Scientist: One lysine stands out at this site, in a loop where a nanobody meets both its backbone and its charged tip. It belongs to an 8-oxo-dGTP diphosphatase from an unclassified Moorella.

The target sequence: MSTSDTQNPKPPTLVTAGVIFNEGKVLIAQRKKGDRLAGKWEFPGGKVEPKEKPKDCLIRELKEELGIEVEVIDIFHAFTYQYPWGKMQFIAYLARLTPASREPEAIECEDYRWVPIKDLPEYDFVPADWEIVGELLKLIAIH

The starting nanobody: EVQLVESGGGLVQAGGSLRLSCVASGISIEGHALAWYRQPPGNERDWVATIVDSVGNYADSVKGRFTVSRDNAKNTLYLQMNSLEPEDTATYYCWDWTERIWGQGTLVTVSS

Predicted starting complex, target first:
Amino acid sequence: MSTSDTQNPKPPTLVTAGVIFNEGKVLIAQRKKGDRLAGKWEFPGGKVEPKEKPKDCLIRELKEELGIEVEVIDIFHAFTYQYPWGKMQFIAYLARLTPASREPEAIECEDYRWVPIKDLPEYDFVPADWEIVGELLKLIAIH
Amino acid sequence: EVQLVESGGGLVQAGGSLRLSCVASGISIEGHALAWYRQPPGNERDWVATIVDSVGNYADSVKGRFTVSRDNAKNTLYLQMNSLEPEDTATYYCWDWTERIWGQGTLVTVSS
């Protein structure tokens, strides 16, 4: 019997998220009706596809979901989260709109908003993204 | 063609240290998210650490004791394991999130 993939655990999932600043506010998106966790808010992004680098995934997802073009600056936070359906690895990137980018449009989401960090707790985030909210709140607490 | 090969495992006394390496061939690891997993004897494979660029993220059980790092020029992922405990006994595997491949594993045995 080989040590093949048939006996290995289910491949873990890698998810990217964008922490995108513009004029002191951060971009959040509302999940579409019909999606898992519909109506909750998240930092936009998505699952990394096979053969796709994490930064490329974020750029692709933001264009698909919101029609924006971004420059990835650096990793903001990386963490794991355990959902009932699986353990997921998250990479939250710091990013900014490129000069060529259009304004966001709700293409594959229900809504979007530019929100000051201090106001983020007023939104009903998907469970995992509270980790990102927490890291962002630390920035205004320290500063 | 594309392979990840772990090395550096062995028998070590509790409180000791080991450094694991995972060398990639057939691909460049630059830009990839990489991880270490471990499978204790008779148990399932558990996440240990992930590295993206130069930033590491760790399971609670290893925080402060293990450090993940990479050297893109050598196409190598490392795991520095300090203050080892018998509970760290496992086969350690590297994983490339981009390529979706596992290494063959390297056995670490921590004796009390």

Colleague: That is target K51. Numbering runs sequentially along each chain, with no antibody scheme. All structures and changes in binding here are computed, not measured.

Scientist: The first mutant combines H32Y, W97F and R100W. In the binder, H32 of CDR1 rests against target K53. In CDR3, W97 covers target P12, T13, L14 and Q89, while R100 lies on target P50 and hydrogen-bonds to the backbone of target V48. What happens?

Colleague: The modelled interface deteriorates. The mutant has no reliable placement, so blame can't be divided among the substitutions.

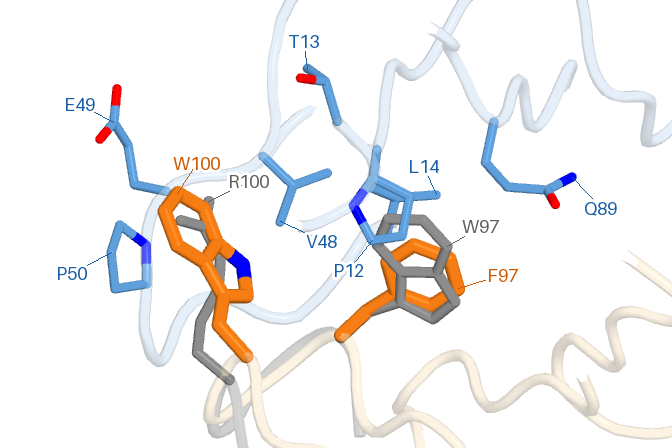
W97F and R100W near target P12, L14, P50 and Q89, with old side chains gray, new ones orange and target residues blue. Here and below, any dashes link polar atoms that lie close in one sampled model; a bond that most other predictions lack is treated as absent in the text.

Scientist: What about D53R alone? The binder's aspartate, in CDR2, forms a salt bridge with target K55.

Colleague: A large predicted loss, with no dependable pose. Arginine replaces an attraction with a positive charge facing another, which probably explains it.

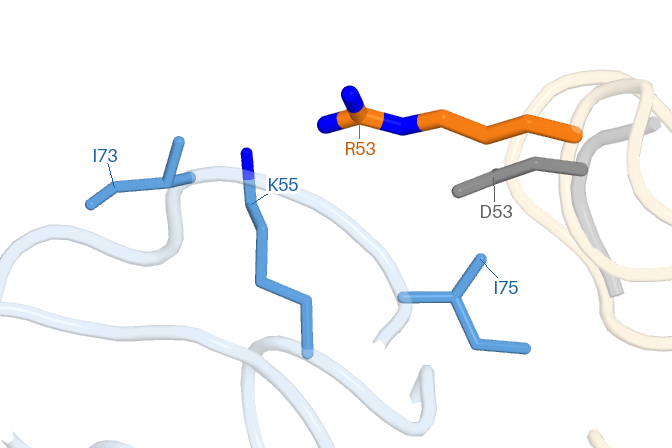
D53R with target K55, I73 and I75.

Scientist: And G31F, H32Y and R100I? Binder G31 only grazes target K53 and P54, H32 meets target K53, and R100 holds target V48 and P50.

Colleague: It is predicted to bind much worse, and its position is uncertain. Isoleucine can't make arginine's side-chain hydrogen bond, and the rings may crowd CDR1, but neither effect is isolated.

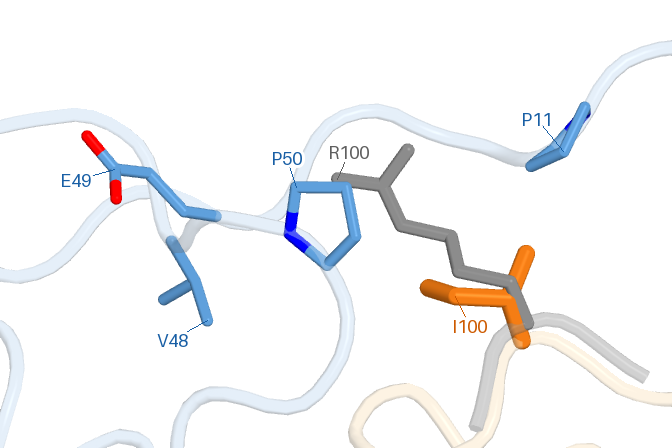
R100I with target P11, V48, E49 and P50.

Scientist: Take E30K, G31D and W97F. Binder E30 and G31 both skim target K53, and W97 spans target P12, T13, L14 and Q89.

Colleague: The modelled interface improves, making this the best design so far. Binder D31 forms a salt bridge with target K53, while K30 finds no steady partner. F97 keeps target L14 and Q89, and the binder's framework W102 reaches target P12. The smaller ring may let its neighbours settle closer, though any of the substitutions could be responsible.

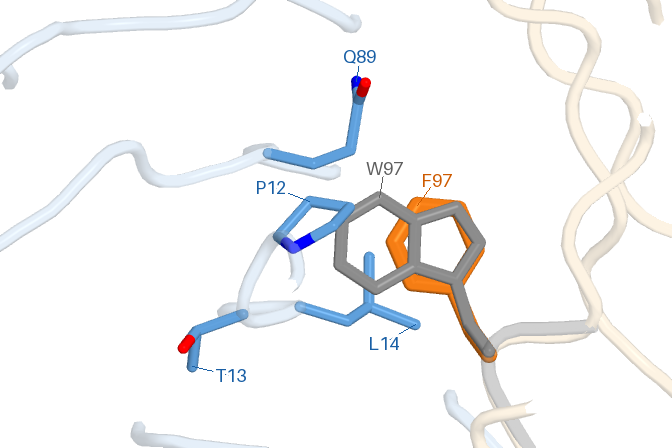
W97F with target P12, T13, L14 and Q89.

Scientist: From there, F97L, T98D and R100K? Binder F97 sits on target L14 and Q89, T98 pairs backbone to backbone with target K51, and R100 still holds target V48 and P50.

Colleague: The predicted loss is large, and no convincing complex emerges. Changing so much of CDR3 may disturb its fit along the target loop.

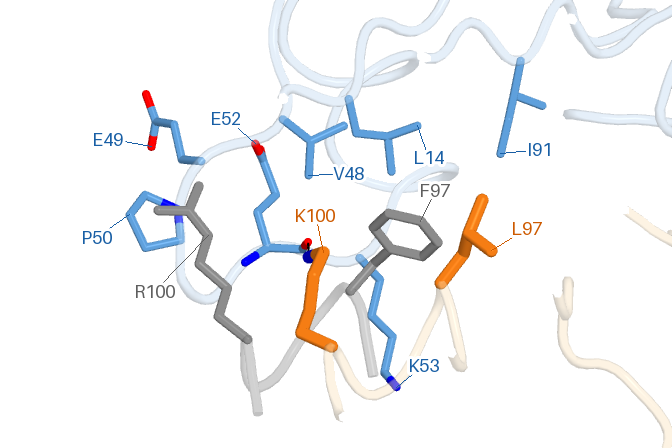
F97L and R100K near target L14, V48, P50 and I91.

Scientist: What does D31G do? It restores the binder's glycine in place of the aspartate paired with target K53.

Colleague: It brings a predicted gain and becomes the best design so far, retaining E30K and W97F. Binder G31 merely brushes target K53 and P54, and T50 takes over from W47 in packing against target Q89. Those contacts don't readily explain the gain. Perhaps an exposed salt bridge is worth less here than glycine's backbone freedom.

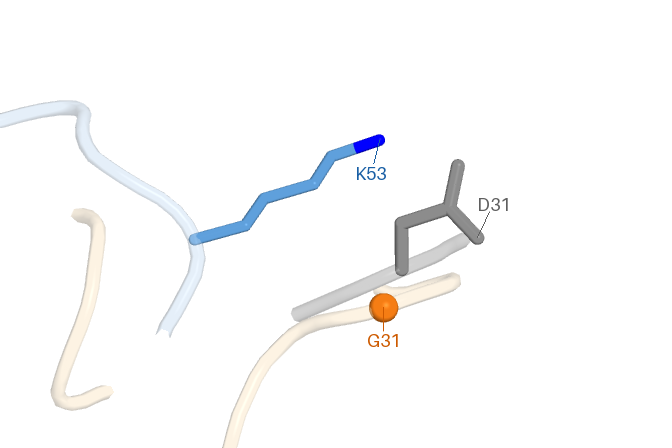
D31G beside target K53.

Scientist: Next, G31A, N57Y and W95F. Binder G31 skims target K53 and P54, N57 in CDR2 touches target A78 and hydrogen-bonds to its backbone, and W95 in CDR3 lies on target P11 and P12.

Colleague: The modelled interface deteriorates sharply. Binder A31 hardly reaches target P54, F95 keeps both prolines, and Y57 spreads over target I75, H77 and A78 without the hydrogen bond. Binder R45 gains a bond to target N8, but T98 loses one to the backbone of target E52. The new packing may not repay the lost backbone bonds, though no single cause is clear.

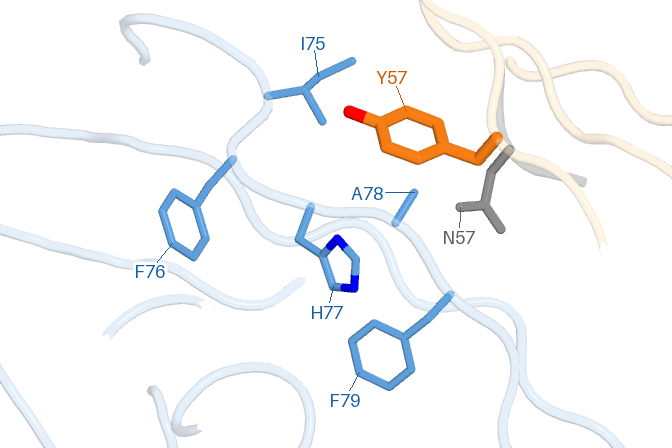
N57Y with target I75, H77, A78 and F79.

Scientist: How about V52Y? This CDR2 valine contacts target I75 and I91.

Colleague: It is predicted to bind much better and is now the best design so far. Binder Y52 lies against target L14, A78 and I91, so its ring seems to fill a nonpolar patch that valine only partly covers. Binder W47 regains target Q89, and F97 adds target T13. That apparently outweighs losing binder N57's hydrogen bond, R45's packing on target P9 and T50's on target Q89.

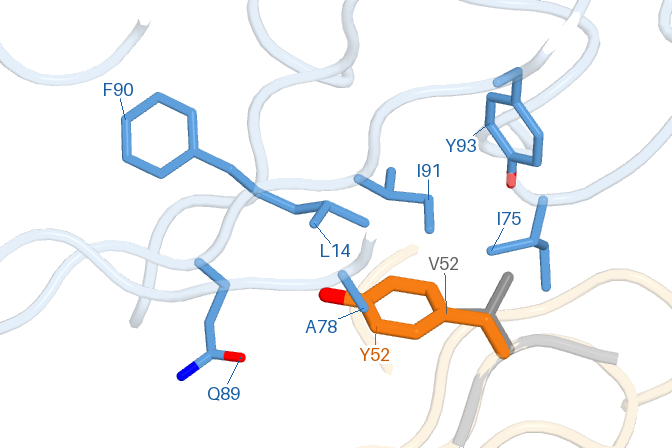
V52Y among target L14, I75, A78 and I91.

Scientist: With that tyrosine kept, what of T50N, D53S and R100S? Binder T50 hydrogen-bonds to target Q89, D53 pairs with target K55 and touches target I75, and R100 rests on target P50.

Colleague: A heavy predicted loss, leaving the pose unresolved. Serine can neither supply aspartate's charge nor cover a proline as arginine does, and either change, or T50N, could contribute.

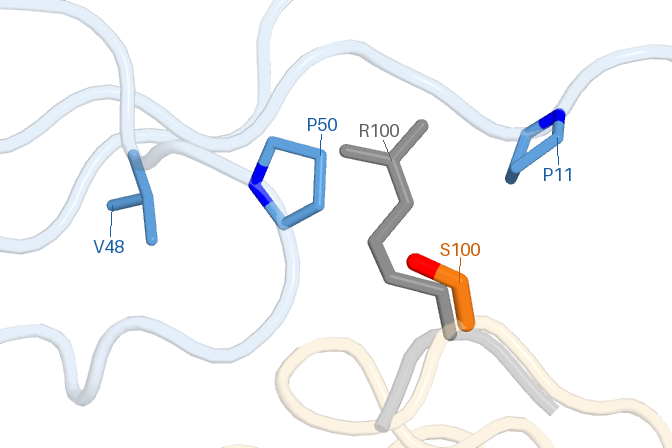
R100S with target P11, V48 and P50.

Scientist: And Y52W, enlarging the ring that sits on target L14, A78 and I91?

Colleague: The modelled interface deteriorates greatly. Binder W52 keeps those partners and adds target F90, so the contacts alone don't explain it. Tryptophan may be too bulky to sit there comfortably.

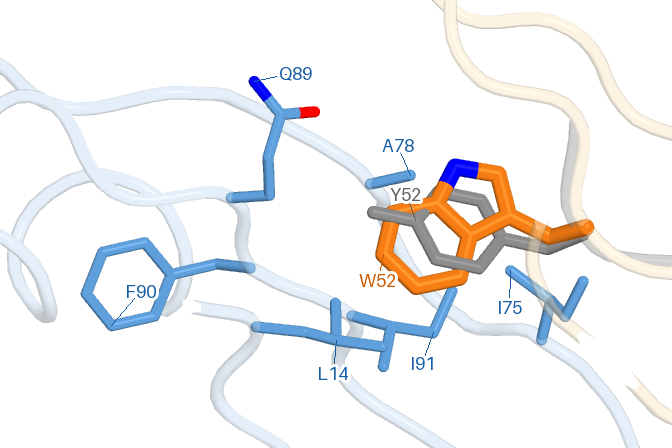
Y52W with target L14, A78, F90 and I91.

Scientist: Consider D53N, F97L and E99H. Binder D53 and E99 form salt bridges with target K55 and K51 respectively, and F97 now covers target P12, T13, L14 and Q89.

Colleague: This mutant is predicted to bind far worse, with no trustworthy arrangement. It removes both acids and an aromatic ring together, so their separate costs are hidden.

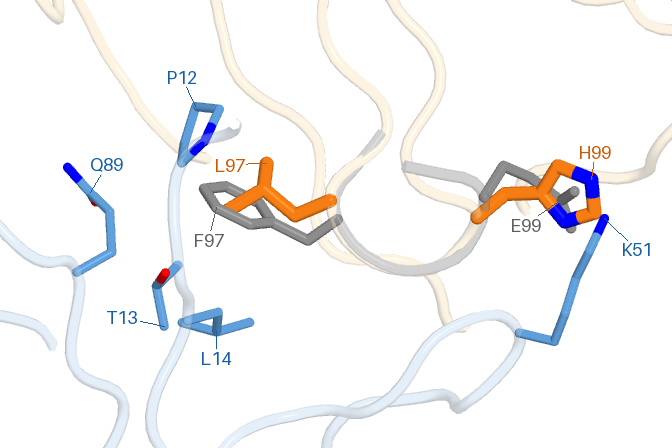
F97L and E99H, laid onto the earlier design's pose, near target P12, L14, K51 and Q89.

Scientist: Then F97L by itself, at that same patch around target L14?

Colleague: That alone gives a large predicted loss, and the binder finds no settled position. Leucine is nonpolar too, but probably lacks the broad, flat face this surface suits. It could account for much of the loss in the combinations containing it.

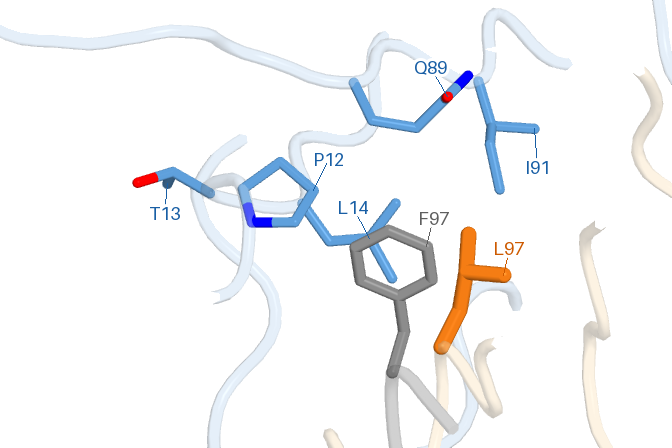
F97L with target P12, T13, L14, Q89 and I91.

Scientist: F97H puts a different ring over target P12, T13, L14 and Q89. How does it fare?

Colleague: The modelled interface deteriorates severely. Binder H97 retains only target L14, and W102 leaves target P12, although R45 regains target P9. Histidine is probably too small and polar to replace phenylalanine here.

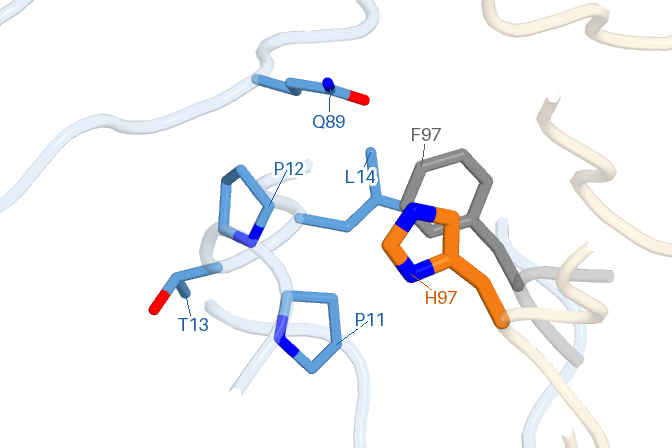
F97H with target P12, T13, L14 and Q89.

Scientist: What about Y52R, where the binder's tyrosine meets target L14, A78 and I91?

Colleague: It is predicted to bind much worse and can't be placed with confidence. Those target side chains offer nothing to balance a charge, so burying arginine is likely costly.

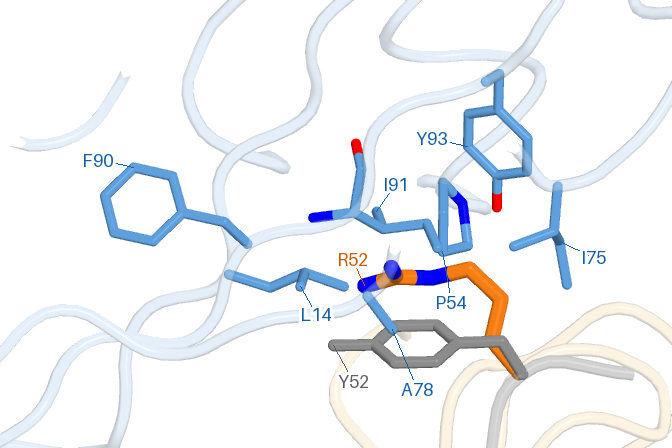
Y52R, laid onto the earlier design's pose, near target L14, I75, A78 and I91.

Scientist: And A33Y, D53I and N57S? Binder A33 in CDR1 just reaches target L14 and P54, D53 contacts target K55 and I75, and N57 rests on target A78.

Colleague: Another large predicted loss without a credible pose. Losing the salt bridge would fit the result of D53R, but a tyrosine at binder position 33 might also crowd the interface.

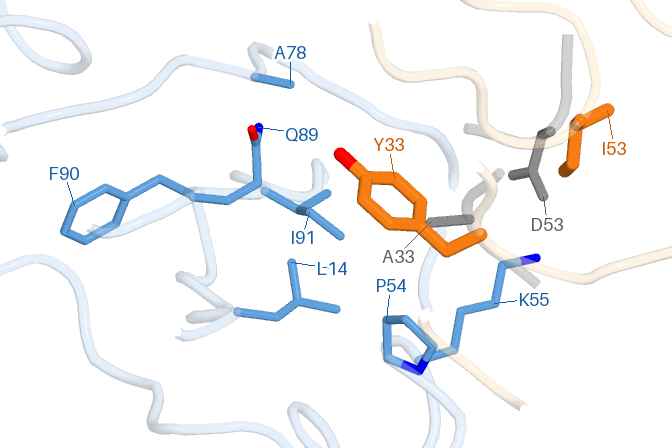
A33Y and D53I near target L14, P54, K55 and I91.

Scientist: Y52K offers a slimmer, flexible chain in place of the ring on target L14, A78 and I91. What follows?

Colleague: The modelled interface deteriorates badly, and the placement is again uncertain. As with arginine, a positive charge seems ill suited to this nonpolar patch, especially with target K55 nearby.

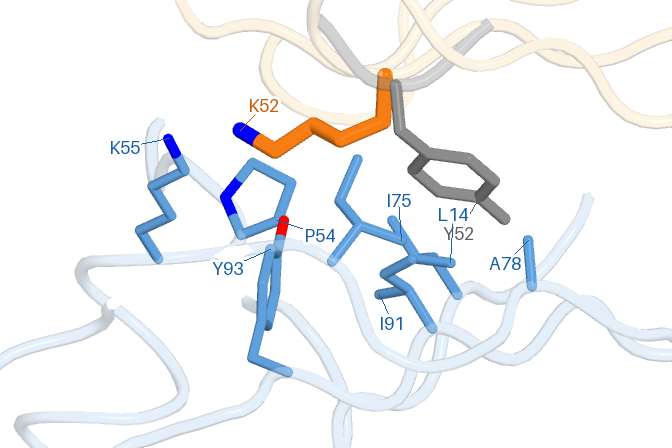
Y52K, laid onto the earlier design's pose, near target L14, K55, A78 and I91.

Scientist: What about N57P? The binder's asparagine now simply leans on target A78.

Colleague: It is predicted to bind worse. Binder P57 keeps target A78 and adds target F79, which doesn't explain a loss. Proline's rigid backbone may strain CDR2.

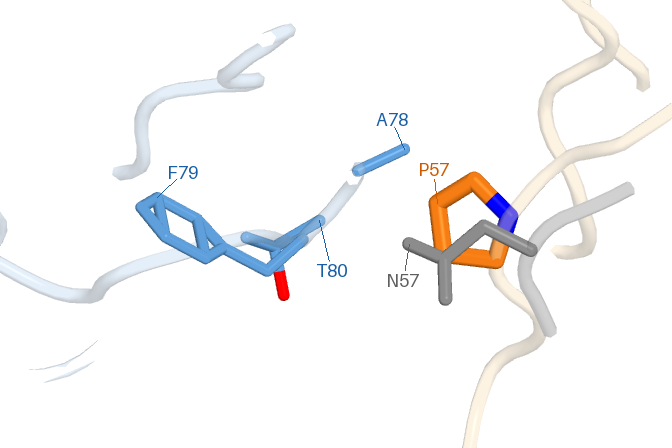
N57P with target A78, F79 and T80.

Scientist: Take H32N, Y52I and T98N. Binder H32 touches target K53, Y52 covers target L14, A78 and I91, and T98 packs against target K51 and E52, hydrogen-bonding to both backbones.

Colleague: The predicted loss is large. Binder N32 has no lasting contact, and N98 keeps only the backbone bond to target K51. Binder I52 meets target P54, I75 and I91, abandoning target L14 and A78 much like the starting valine. Binder F97 also loses target T13, while R45 regains target P9. Thinner packing at several places is the likely cause.

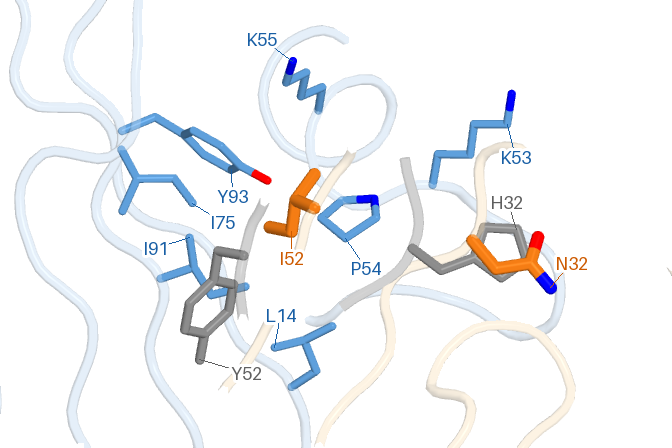
Y52I and H32N near target L14, K53, I75 and I91.

Scientist: Which design is best overall?

Colleague: The one carrying E30K, V52Y and W97F. It is predicted to bind much better than the start, and its modelled interface is confident. Of these substitutions, only V52Y has a gain shown in isolation.

Its sequence: EVQLVESGGGLVQAGGSLRLSCVASGISIKGHALAWYRQPPGNERDWVATIYDSVGNYADSVKGRFTVSRDNAKNTLYLQMNSLEPEDTATYYCWDFTERIWGQGTLVTVSS

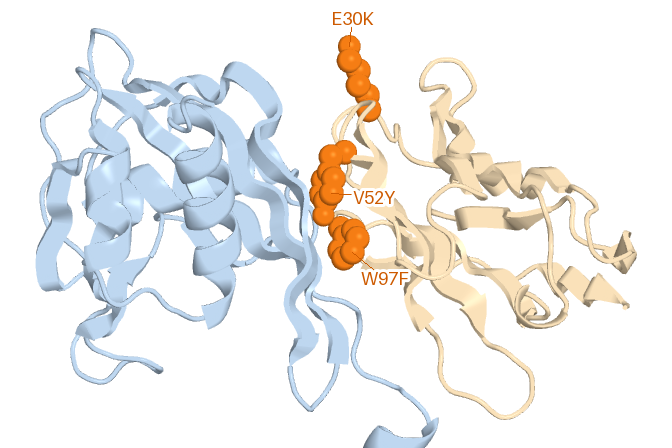
The final complex, with the target pale blue, the binder pale orange and side chains that differ from the start as orange spheres.

Scientist: So what does this target want from a binder?

Colleague: The predictions favor two well-sized aromatic rings around target L14: tyrosine at binder position 52, reaching target A78 and I91, and phenylalanine at 97, reaching target P12, T13 and Q89. They favor an acid at binder 53 facing target K55, and glycine over aspartate at 31.

The best design also keeps binder T98 and E99 on target K51, H32 on target K53, T50 bonded to target Q89, and W95 and R100 against target prolines, though none of these is changed alone. The predictions argue against tryptophan or a positive charge at binder 52, arginine at 53, proline at 57, and leucine or histidine at 97. An extra contact or salt bridge does not by itself bring a predicted gain.